The target is a YqzH family protein from Bacillaceae: MDHTFLAKLIAQVSKSYTHGETLPLTNEEEQQLIHTIREQQRAEPTSDLIDIIHDVVYRFFTDQPD

The starting binder is an antibody Fv: VH: QVQLVQSGAEVKKPGSSVKVSCKASGGTYSNILISWVRQAPGQGLEWMGWINIKKGFPNYAQKFQGRVIITADESSNTAYMELNSLKSEDTAVYYCAKIAIERDPEYPGVYHEWLDIWGQGTMVTVSS VL: DIVLTQTPLSLPVSLGDQASISCRSSQSLLLSDGNSYLHWYLQKPGQSPKLLIYKASNRYSGVPDRFSGSGSGTDFTLKISRVEAEDLGVYFCSQLNLQQPQTFGAGTKLELK

Predicted starting complex, target first:
Amino acid sequence: MDHTFLAKLIAQVSKSYTHGETLPLTNEEEQQLIHTIREQQRAEPTSDLIDIIHDVVYRFFTDQPD
Amino acid sequence: QVQLVQSGAEVKKPGSSVKVSCKASGGTYSNILISWVRQAPGQGLEWMGWINIKKGFPNYAQKFQGRVIITADESSNTAYMELNSLKSEDTAVYYCAKIAIERDPEYPGVYHEWLDIWGQGTMVTVSS
Amino acid sequence: DIVLTQTPLSLPVSLGDQASISCRSSQSLLLSDGNSYLHWYLQKPGQSPKLLIYKASNRYSGVPDRFSGSGSGTDFTLKISRVEAEDLGVYFCSQLNLQQPQTFGAGTKLELK
């Protein structure tokens, strides 16, 4: 999956958590989220990518463990 | 068990601001998510926003966008809700409540949340 | 926003009666794990709300077994098998999904006849 495409989806999904504030992810945070998405996709090859992205973004904003 | 203790009642004039605190204490869990909910006299419950105390990123109900500021202080485990430009319609009891989260490891991206512990409430009266 | 409609708004009872409260959601609350994110709270007079039932049917710790929740998707019911004086107050259904506005039913006042 293309890095730019994943970054756009992360930003889109993140909007539901940042309503009322602008939240630019740092480059480091974005890279870590992309890395986590790719690792989880590898571990769960039958899971839909969009569900994995929602899961990873949720855990970031709620500080839930991986 | 976590307890939520709120600041005391306030009487305010129209056009002023109020800041209500909600201190979390007790329990063994350090990550606290707080929802703010208000209740006008004789009325139902109205959600205002939520915050993760550790992350500090607030989420606001659209109705309160631009008037409410929700913040947190991780070192004191305290959340704050500030409501600006007060009107008589803002007279209400303001509650903080802890958001409980349950994850289903079999279903990625599926989480359930509910409000398991509520603060005692803070009465804010706005009168001219 | 998801609208929750409670009926009745007022429920007069005698102690020992069975009570039944309905909550209807404008959208399905069913998730892919088969659970619904509908919860019930009781607010006794002069008190803050307290959790009774989460995920439609799960009793919270310390809640007596005379309280039961049922339903899925859009239609939910809270039942009290034998009303006691400590059960009087206002019952709210609520849905919570952090990606959407949290919403509450208007409440059902359980009161003595």
């Amino acid at each position: 999956m293309d890095h730019t495409f994943l970054a756009k989806l992360i930003a889109q999904v993140s909007k539901s958590y940042t309503h009322g504030e602008t939240l630019p992810l740092t480059n480091e945070e974005e890279q870590q989220l992309i890395h986590t998405i790719r690792e989880q996709q590898r571990a769960e090859p039958t899971s839909d990518l969009i569900d994995i992205i929602h899961d990873v973004v949720y855990r970031f904003f709620t500080d839930q463990p991986d | 068990q976590v307890q939520l203790v709120q600041s005391g009642a306030e009487v305010k004039k129209p056009g002023s601001s109020v800041k209500v605190s909600c201190k979390a204490s007790g329990g063994t869990y350090s990550n606290i998510l707080i929802s703010w909910v208000r209740q006008a006299p004789g009325q139902g419950l109205e959600w205002m926003g939520w915050i993760n105390i550790k992350k500090g990123f607030p989420n606001y109900a659209q109705k309160f966008q631009g008037r409410v500021i929700i913040t947190a202080d991780e070192s004191s485990n305290t959340a704050y809700m500030e409501l600006n430009s007060l009107k008589s319609e803002d007279t209400a009891v303001y509650y903080c409540a802890k958001i409980a989260i349950e994850r289903d490891p079999e279903y990625p991206g599926v989480y359930h949340e509910w409000l398991d512990i509520w603060g005692q409430g803070t009465m804010v009266t706005v009168s001219s | 926003d998801i609208v929750l409609t409670q009926t009745p708004l007022s429920l007069p009872v005698s102690l020992g009666d069975q009570a039944s409260i309905s909550c209807r959601s404008s959208q399905s609350l069913l998730l892919s794990d088969g659970n619904s994110y509908l919860h019930w709270y009781l607010q006794k007079p002069g008190q803050s709300p307290k959790l009774l039932i989460y995920k439609a049917s799960n009793r919270y710790s310390g809640v007596p077994d005379r309280f039961s929740g049922s339903g899925s998707g859009t239609d939910f019911t809270l039942k009290i098998s034998r009303v006691e004086a400590e059960d009087l107050g206002v019952y709210f259904c609520s849905q919570l999904n952090l990606q959407q506005p949290q919403t509450f039913g208007a409440g059902t006042k359980l009161e003595l006849k």

The site centers on a helical stretch of the target that presents D55, Y58, R59, F60, F61 and T62, followed by a loop carrying D63 and Q64. Target S16, Y17 and H19 form a neighboring patch. Binder residues carry a VH or VL label, and numbering runs sequentially along each chain rather than by an antibody scheme. All structures and binding effects here are computed, not measured.

Trial 1 pairs VH Y29L with VH I101F, and for this binder the pair is predicted to hinder binding. VH I101 rests against target Y58, T62 and Q64, whereas phenylalanine keeps only Q64, and VL L98 also loses its contact with target Y58. VH position 29 has no stable contact either way. A ring that fits poorly is a plausible cause, though the two substitutions are not separated.

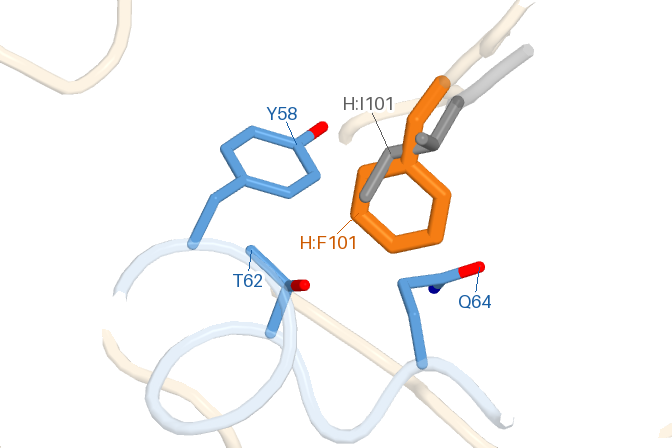
VH I101F beside target Y58, T62 and Q64, with the old side chain in gray, the new one in orange and target residues in blue. The close-ups each come from a single predicted structure, whose polar contacts are dashed; the description keeps to bonds found in a majority of the models.

Trial 2 combines VH N52Q and VL Q99H, a change that seems to do little to predicted binding. VH position 52 trades a hydrogen bond to the target F61 backbone for packing against T62. The VL histidine keeps the hydrogen bond and packing with target Y17 but lets go of S16. Both polar replacements appear tolerable together, and the starting design remains the running best.

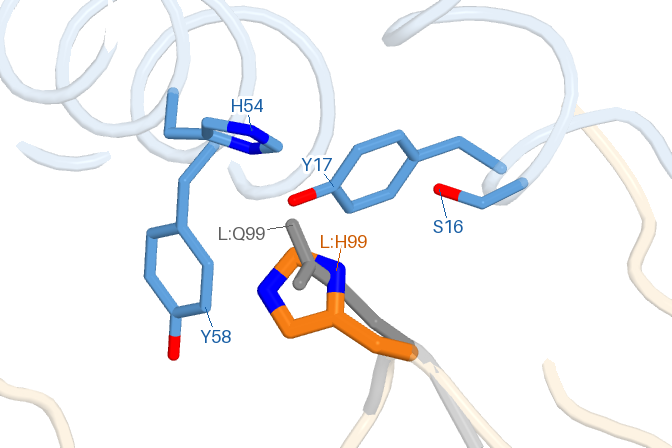
VL Q99H with target S16, Y17, H54 and Y58.

In trial 3, predicted binding with VH K55R and VH E106D holds. VH K55 lies against target D63, while arginine forms salt bridges with E29 and D63, packs against F60 and hydrogen-bonds to its backbone. VH position 106 makes no lasting contact. The richer network brings no clear gain, perhaps because pairing exposed charges costs them their water, and neither substitution is kept.

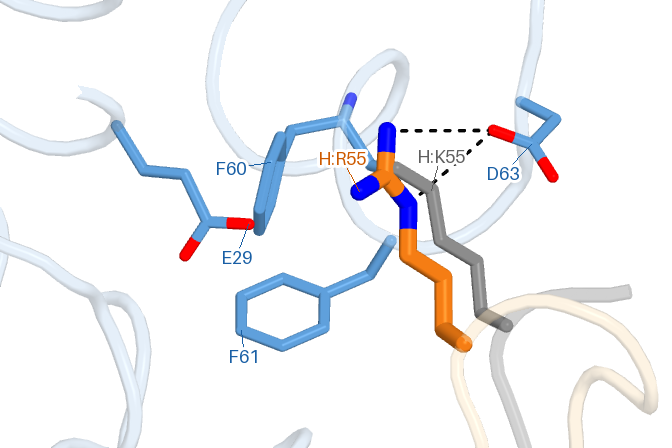
VH K55R with target E29, F60, F61 and D63.

Trial 4 makes VH L33T and VH E113W. Of the two designs, the better predicted binder is the running best, by a wide margin. There, VH L33 touches target T62, and VH E113 both lies against target Y58 and hydrogen-bonds to it. The variant cannot be placed reliably on the target. Tryptophan may be too bulky and cannot accept a hydrogen bond as glutamate does, but shrinking the leucine could also matter.

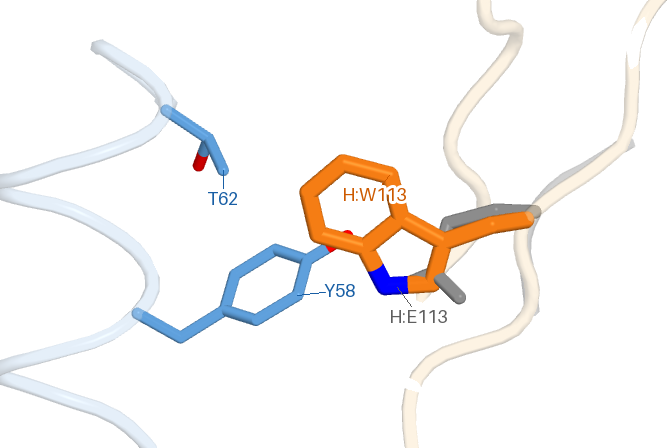
VH E113W, laid onto the earlier design's pose, with target Y58 and T62.

Trial 5 tests VH F57L alone, which is predicted to be binding-neutral. The phenylalanine sits against target L23 and F61, and leucine against T22 and F61, while VH K55 picks up target F60. A smaller hydrophobic side chain apparently serves about as well in this setting. The running best keeps its phenylalanine.

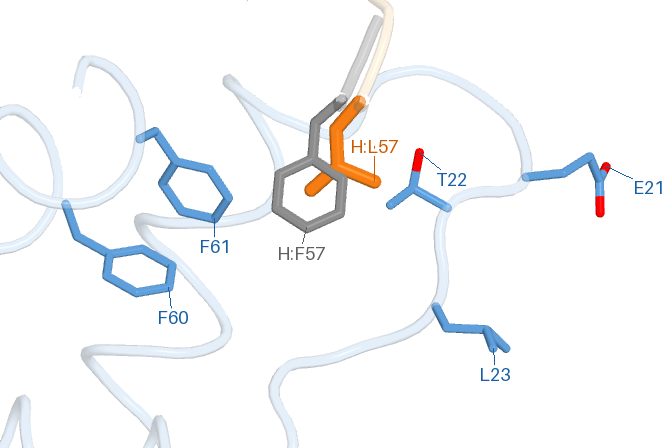
VH F57L with target E21, T22, L23, F60 and F61.

In trial 6, the VL L98T change seems to hurt predicted binding. Leucine packs against target Y58, whereas the shorter, more polar threonine only grazes Y58 and T62. New VH contacts with target H19 and F60 do not make up the difference, which suggests that nonpolar cover for the tyrosine ring is valuable.

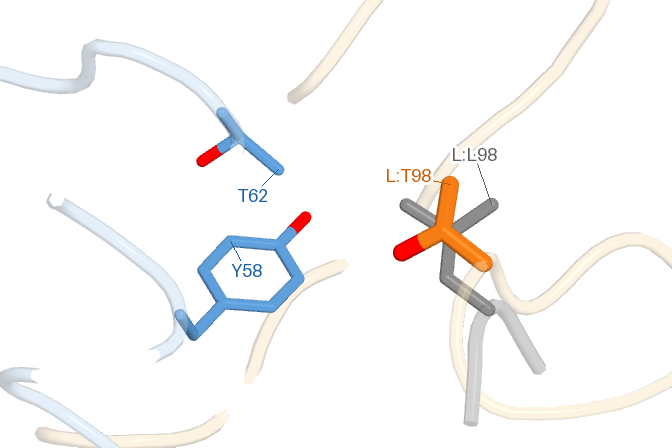
VL L98T with target Y58 and T62.

In trial 7, computed binding with VH R103G and VH Y111I worsens sharply. In the running best, VH R103 forms a salt bridge with target D55, despite lying near the like-charged R59. VH Y111 hydrogen-bonds to the same aspartate and packs against it and target Y58. Neither new side chain can supply those polar interactions, and the variant has no dependable bound arrangement. Losing the hold on D55 is a likely cause, with each substitution's share unknown.

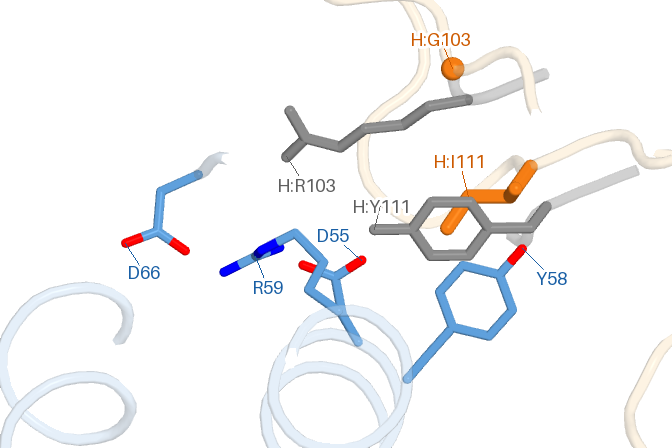
VH Y111I and VH R103G with target D55, Y58, R59 and D66.

Trial 8 introduces VL L98D. Between this variant and the running best, the prediction strongly favors the running best. A charged group replaces the leucine that touches target Y58, and no convincing complex emerges. Together with the threonine result, this suggests that the position prefers a nonpolar side chain, with a carboxylate especially costly to bury beside the ring.

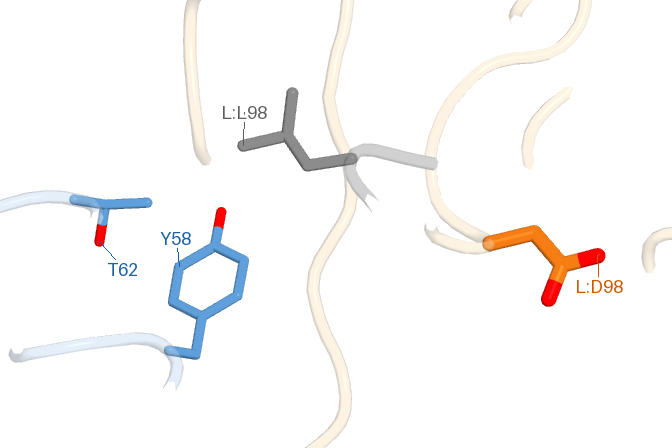
VL L98D, laid onto the earlier design's pose, with target Y58 and T62.

Trial 9 brings VH L33K and VH F57M, which together are expected to hinder binding. Lysine keeps the leucine's contact with target T62 and adds hydrogen bonds to the T62 backbone and to Q64. Methionine retains target F61 but loses L23, and VH W50 comes away from target Y17. The new hydrogen bonds may not repay the lost packing and the cost of bringing a charge into the interface.

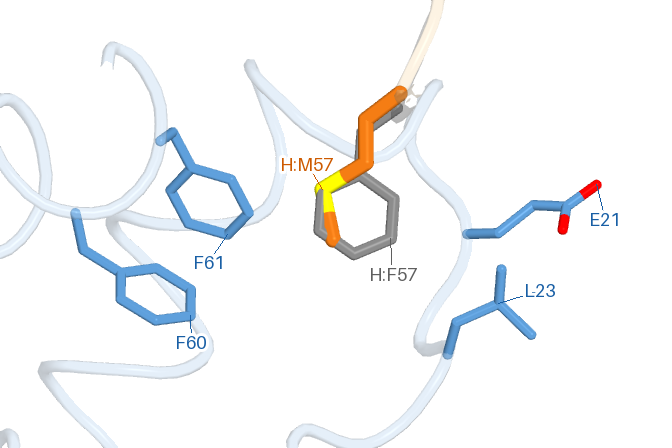
VH F57M with target E21, L23, F60 and F61.

Trial 10 pairs VH N52T with VL Q100N, and the change seems to help predicted binding. Threonine gives up the asparagine's hydrogen bond to the target F61 backbone and settles against T62 and D63. VH K55 gains a hydrogen bond to the target F60 backbone, while VH N31 loses contacts and VH K54 loses its salt bridge to target D63. VL position 100 has no stable contact, so a better-seated VH loop is a reasonable but untested explanation. Both substitutions enter the running best.

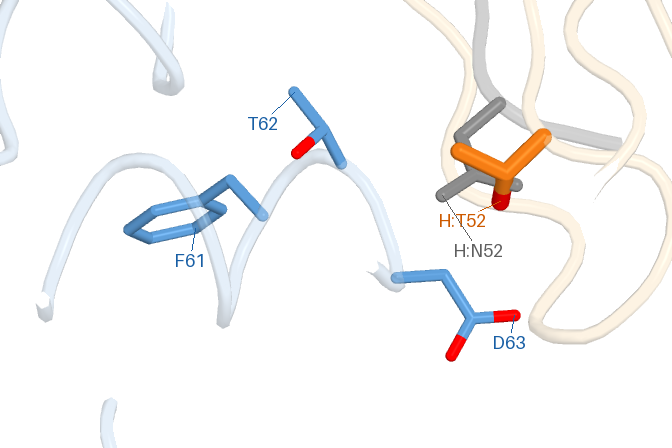
VH N52T with target F61, T62 and D63.

In trial 11, modelled binding with VH S30D and VL Q99E worsens. VL Q99 now packs against and hydrogen-bonds to both target S16 and Y17, but glutamate keeps only Y17. VH S30 brushes target D63, and aspartate makes no lasting contact there. Either the loss of S16 or extra negative charge near an acidic site could be responsible.

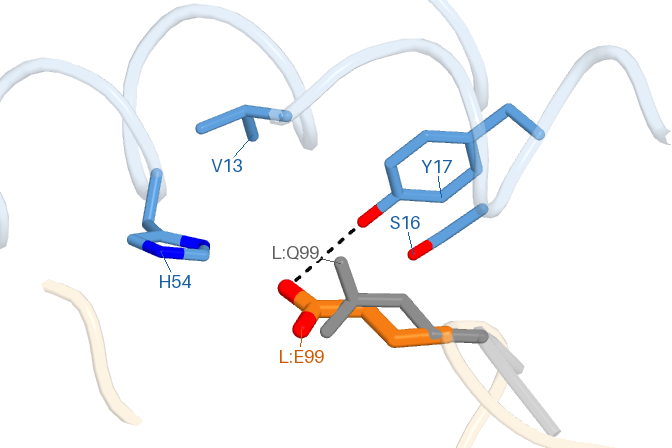
VL Q99E with target V13, S16, Y17 and H54.

Trial 12 makes VH N59D and VH P108I. Of the two designs, the running best is predicted to bind better. Both original residues only skim the target, whereas the aspartate hydrogen-bonds to target H19 and the isoleucine presses against D51 and D55. Meanwhile VH K55 loses its bond to the target F60 backbone, and VH Y60 its packing with H19. Those losses, or a loop loosened by removing proline, may outweigh the gains.

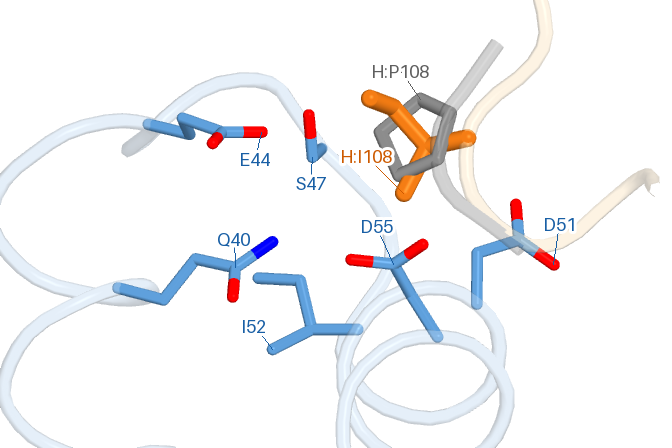
VH P108I with target Q40, E44, S47, D51, I52 and D55.

Trial 13 combines VH D104S and VL Q99P, and for this binder the pair is predicted to help. Proline stays against target S16 and Y17 without the glutamine's hydrogen bonds, so those bonds appear dispensable. VH position 104 has no stable contact before or after, though VH Y111 gains packing with target R59. Proline may stiffen its loop, or the binder may benefit from shedding a negative charge. Both substitutions are carried forward.

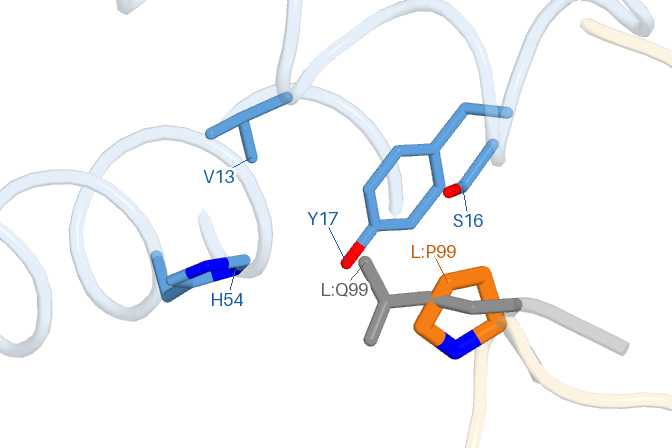
VL Q99P with target V13, S16, Y17 and H54.

In trial 14, the VH I101V change seems to help computed binding. Valine, one carbon smaller, keeps target Y58 and Q64 and releases T62. The VH G109 backbone gains a hydrogen bond to target D55, while VH Y60 stops packing against H19. The smaller side chain may let its loop settle closer to the helix, and it joins the running best.

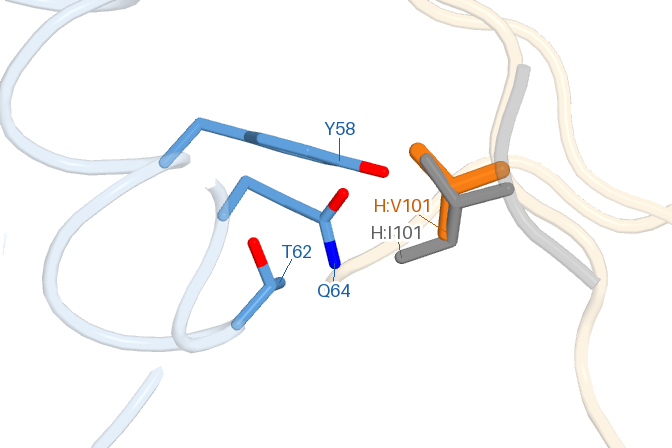
VH I101V with target Y58, T62 and Q64.

In trial 15, predicted binding with VH K55R and VH V101I worsens. Arginine forms a salt bridge with target E29 and packs against F60, but lacks the lysine's hydrogen bond to the F60 backbone and its contact with D63. Isoleucine regains target T62. Undoing the helpful valine probably contributes, and the arginine's own effect is unresolved.

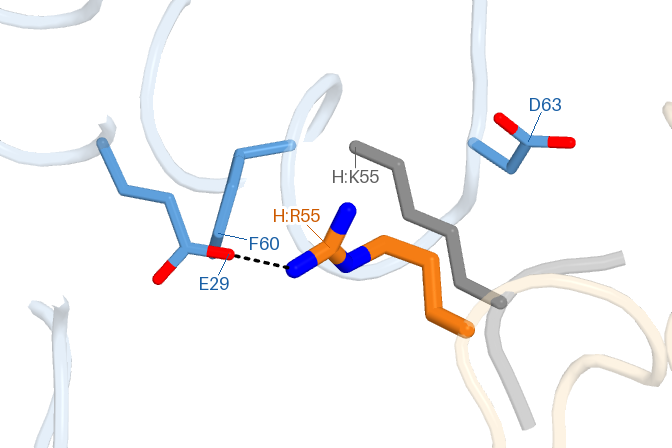
VH K55R with target E29, F60 and D63.

Trial 16 tests VH V101L. Set against this variant, the running best is by far the better predicted binder. Leucine touches target Y58 and Q64 just as valine does, and VH Y60 regains packing with H19, so the contacts do not explain the drop. Shape might: valine and isoleucine both branch next to the backbone, while leucine and phenylalanine carry their bulk farther out.

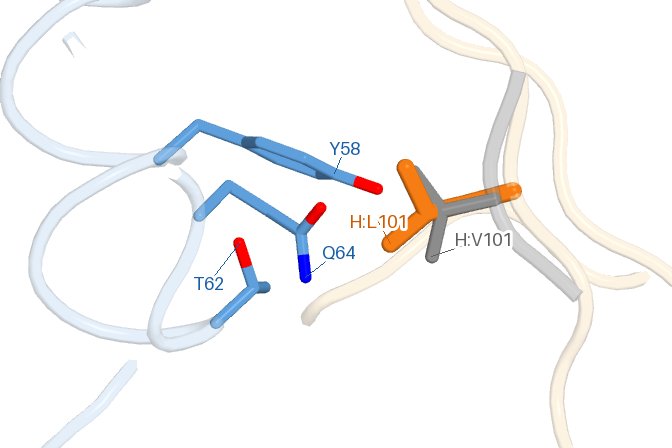
VH V101L with target Y58, T62 and Q64.

Trial 17 joins VH L33M with VH F57L, a pair predicted to hinder binding. Methionine keeps the contact with target T62, while the new leucine keeps F61 but loses F60. VH K55 also loses its hydrogen bond to the F60 backbone, although new bonds form to target D63. VH F57L is neutral in the starting design, which casts suspicion on the methionine, but the phenylalanine has different contacts by now and may matter more.

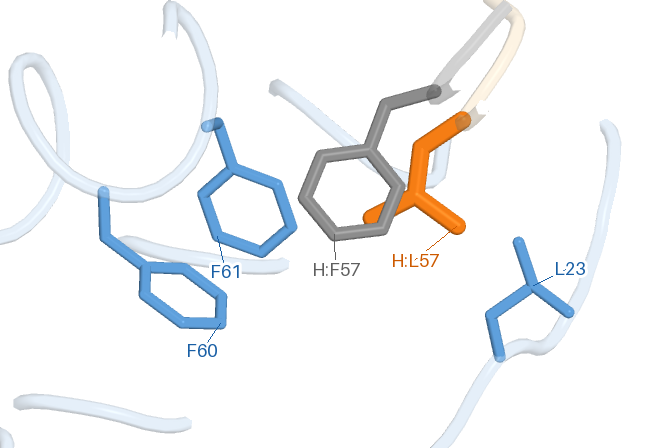
VH F57L with target L23, F60 and F61.

The best design overall comes from trial 14 and is predicted to bind far better than the start. It carries VH N52T, I101V and D104S, with VL Q99P and Q100N: VH: QVQLVQSGAEVKKPGSSVKVSCKASGGTYSNILISWVRQAPGQGLEWMGWITIKKGFPNYAQKFQGRVIITADESSNTAYMELNSLKSEDTAVYYCAKIAVERSPEYPGVYHEWLDIWGQGTMVTVSS VL: DIVLTQTPLSLPVSLGDQASISCRSSQSLLLSDGNSYLHWYLQKPGQSPKLLIYKASNRYSGVPDRFSGSGSGTDFTLKISRVEAEDLGVYFCSQLNLPNPQTFGAGTKLELK

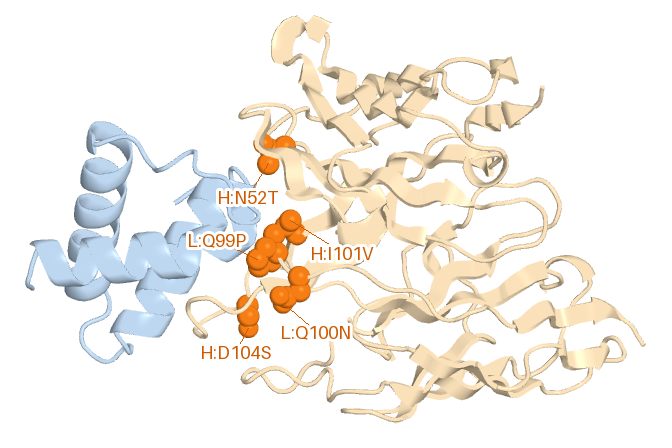
The whole final complex, with the target in pale blue, the binder in pale orange and side chains that differ from the start as orange spheres.

The predictions favor a binder that surrounds target Y58 and gives D55 polar partners. In the confidently modelled final interface, VH V101, Y111 and E113 gather around that tyrosine, while VH R103, Y111 and the G109 backbone engage the aspartate. VH position 101 does best with a small, beta-branched side chain, and valine there is the only gain traced to a single substitution. VL position 98 favors leucine over threonine or aspartate, although its contact with target Y58 is not a steady feature of the final complex.

Along target F60 to D63, the favored set is hydrophobic VH L33 and F57, compact VH T52, and VH K55 reaching to the target backbone. At target S16 and Y17, packing from VL P99 appears sufficient. These preferences rest mostly on paired substitutions, so they are less certain.

The predictions argue against leucine and probably phenylalanine at VH position 101, against new acidic residues at the interface, and against stripping target D55 or Y58 of their partners. Extra hydrogen bonds and salt bridges do not reliably improve predicted binding here, and side chains that fit closely seem to matter more.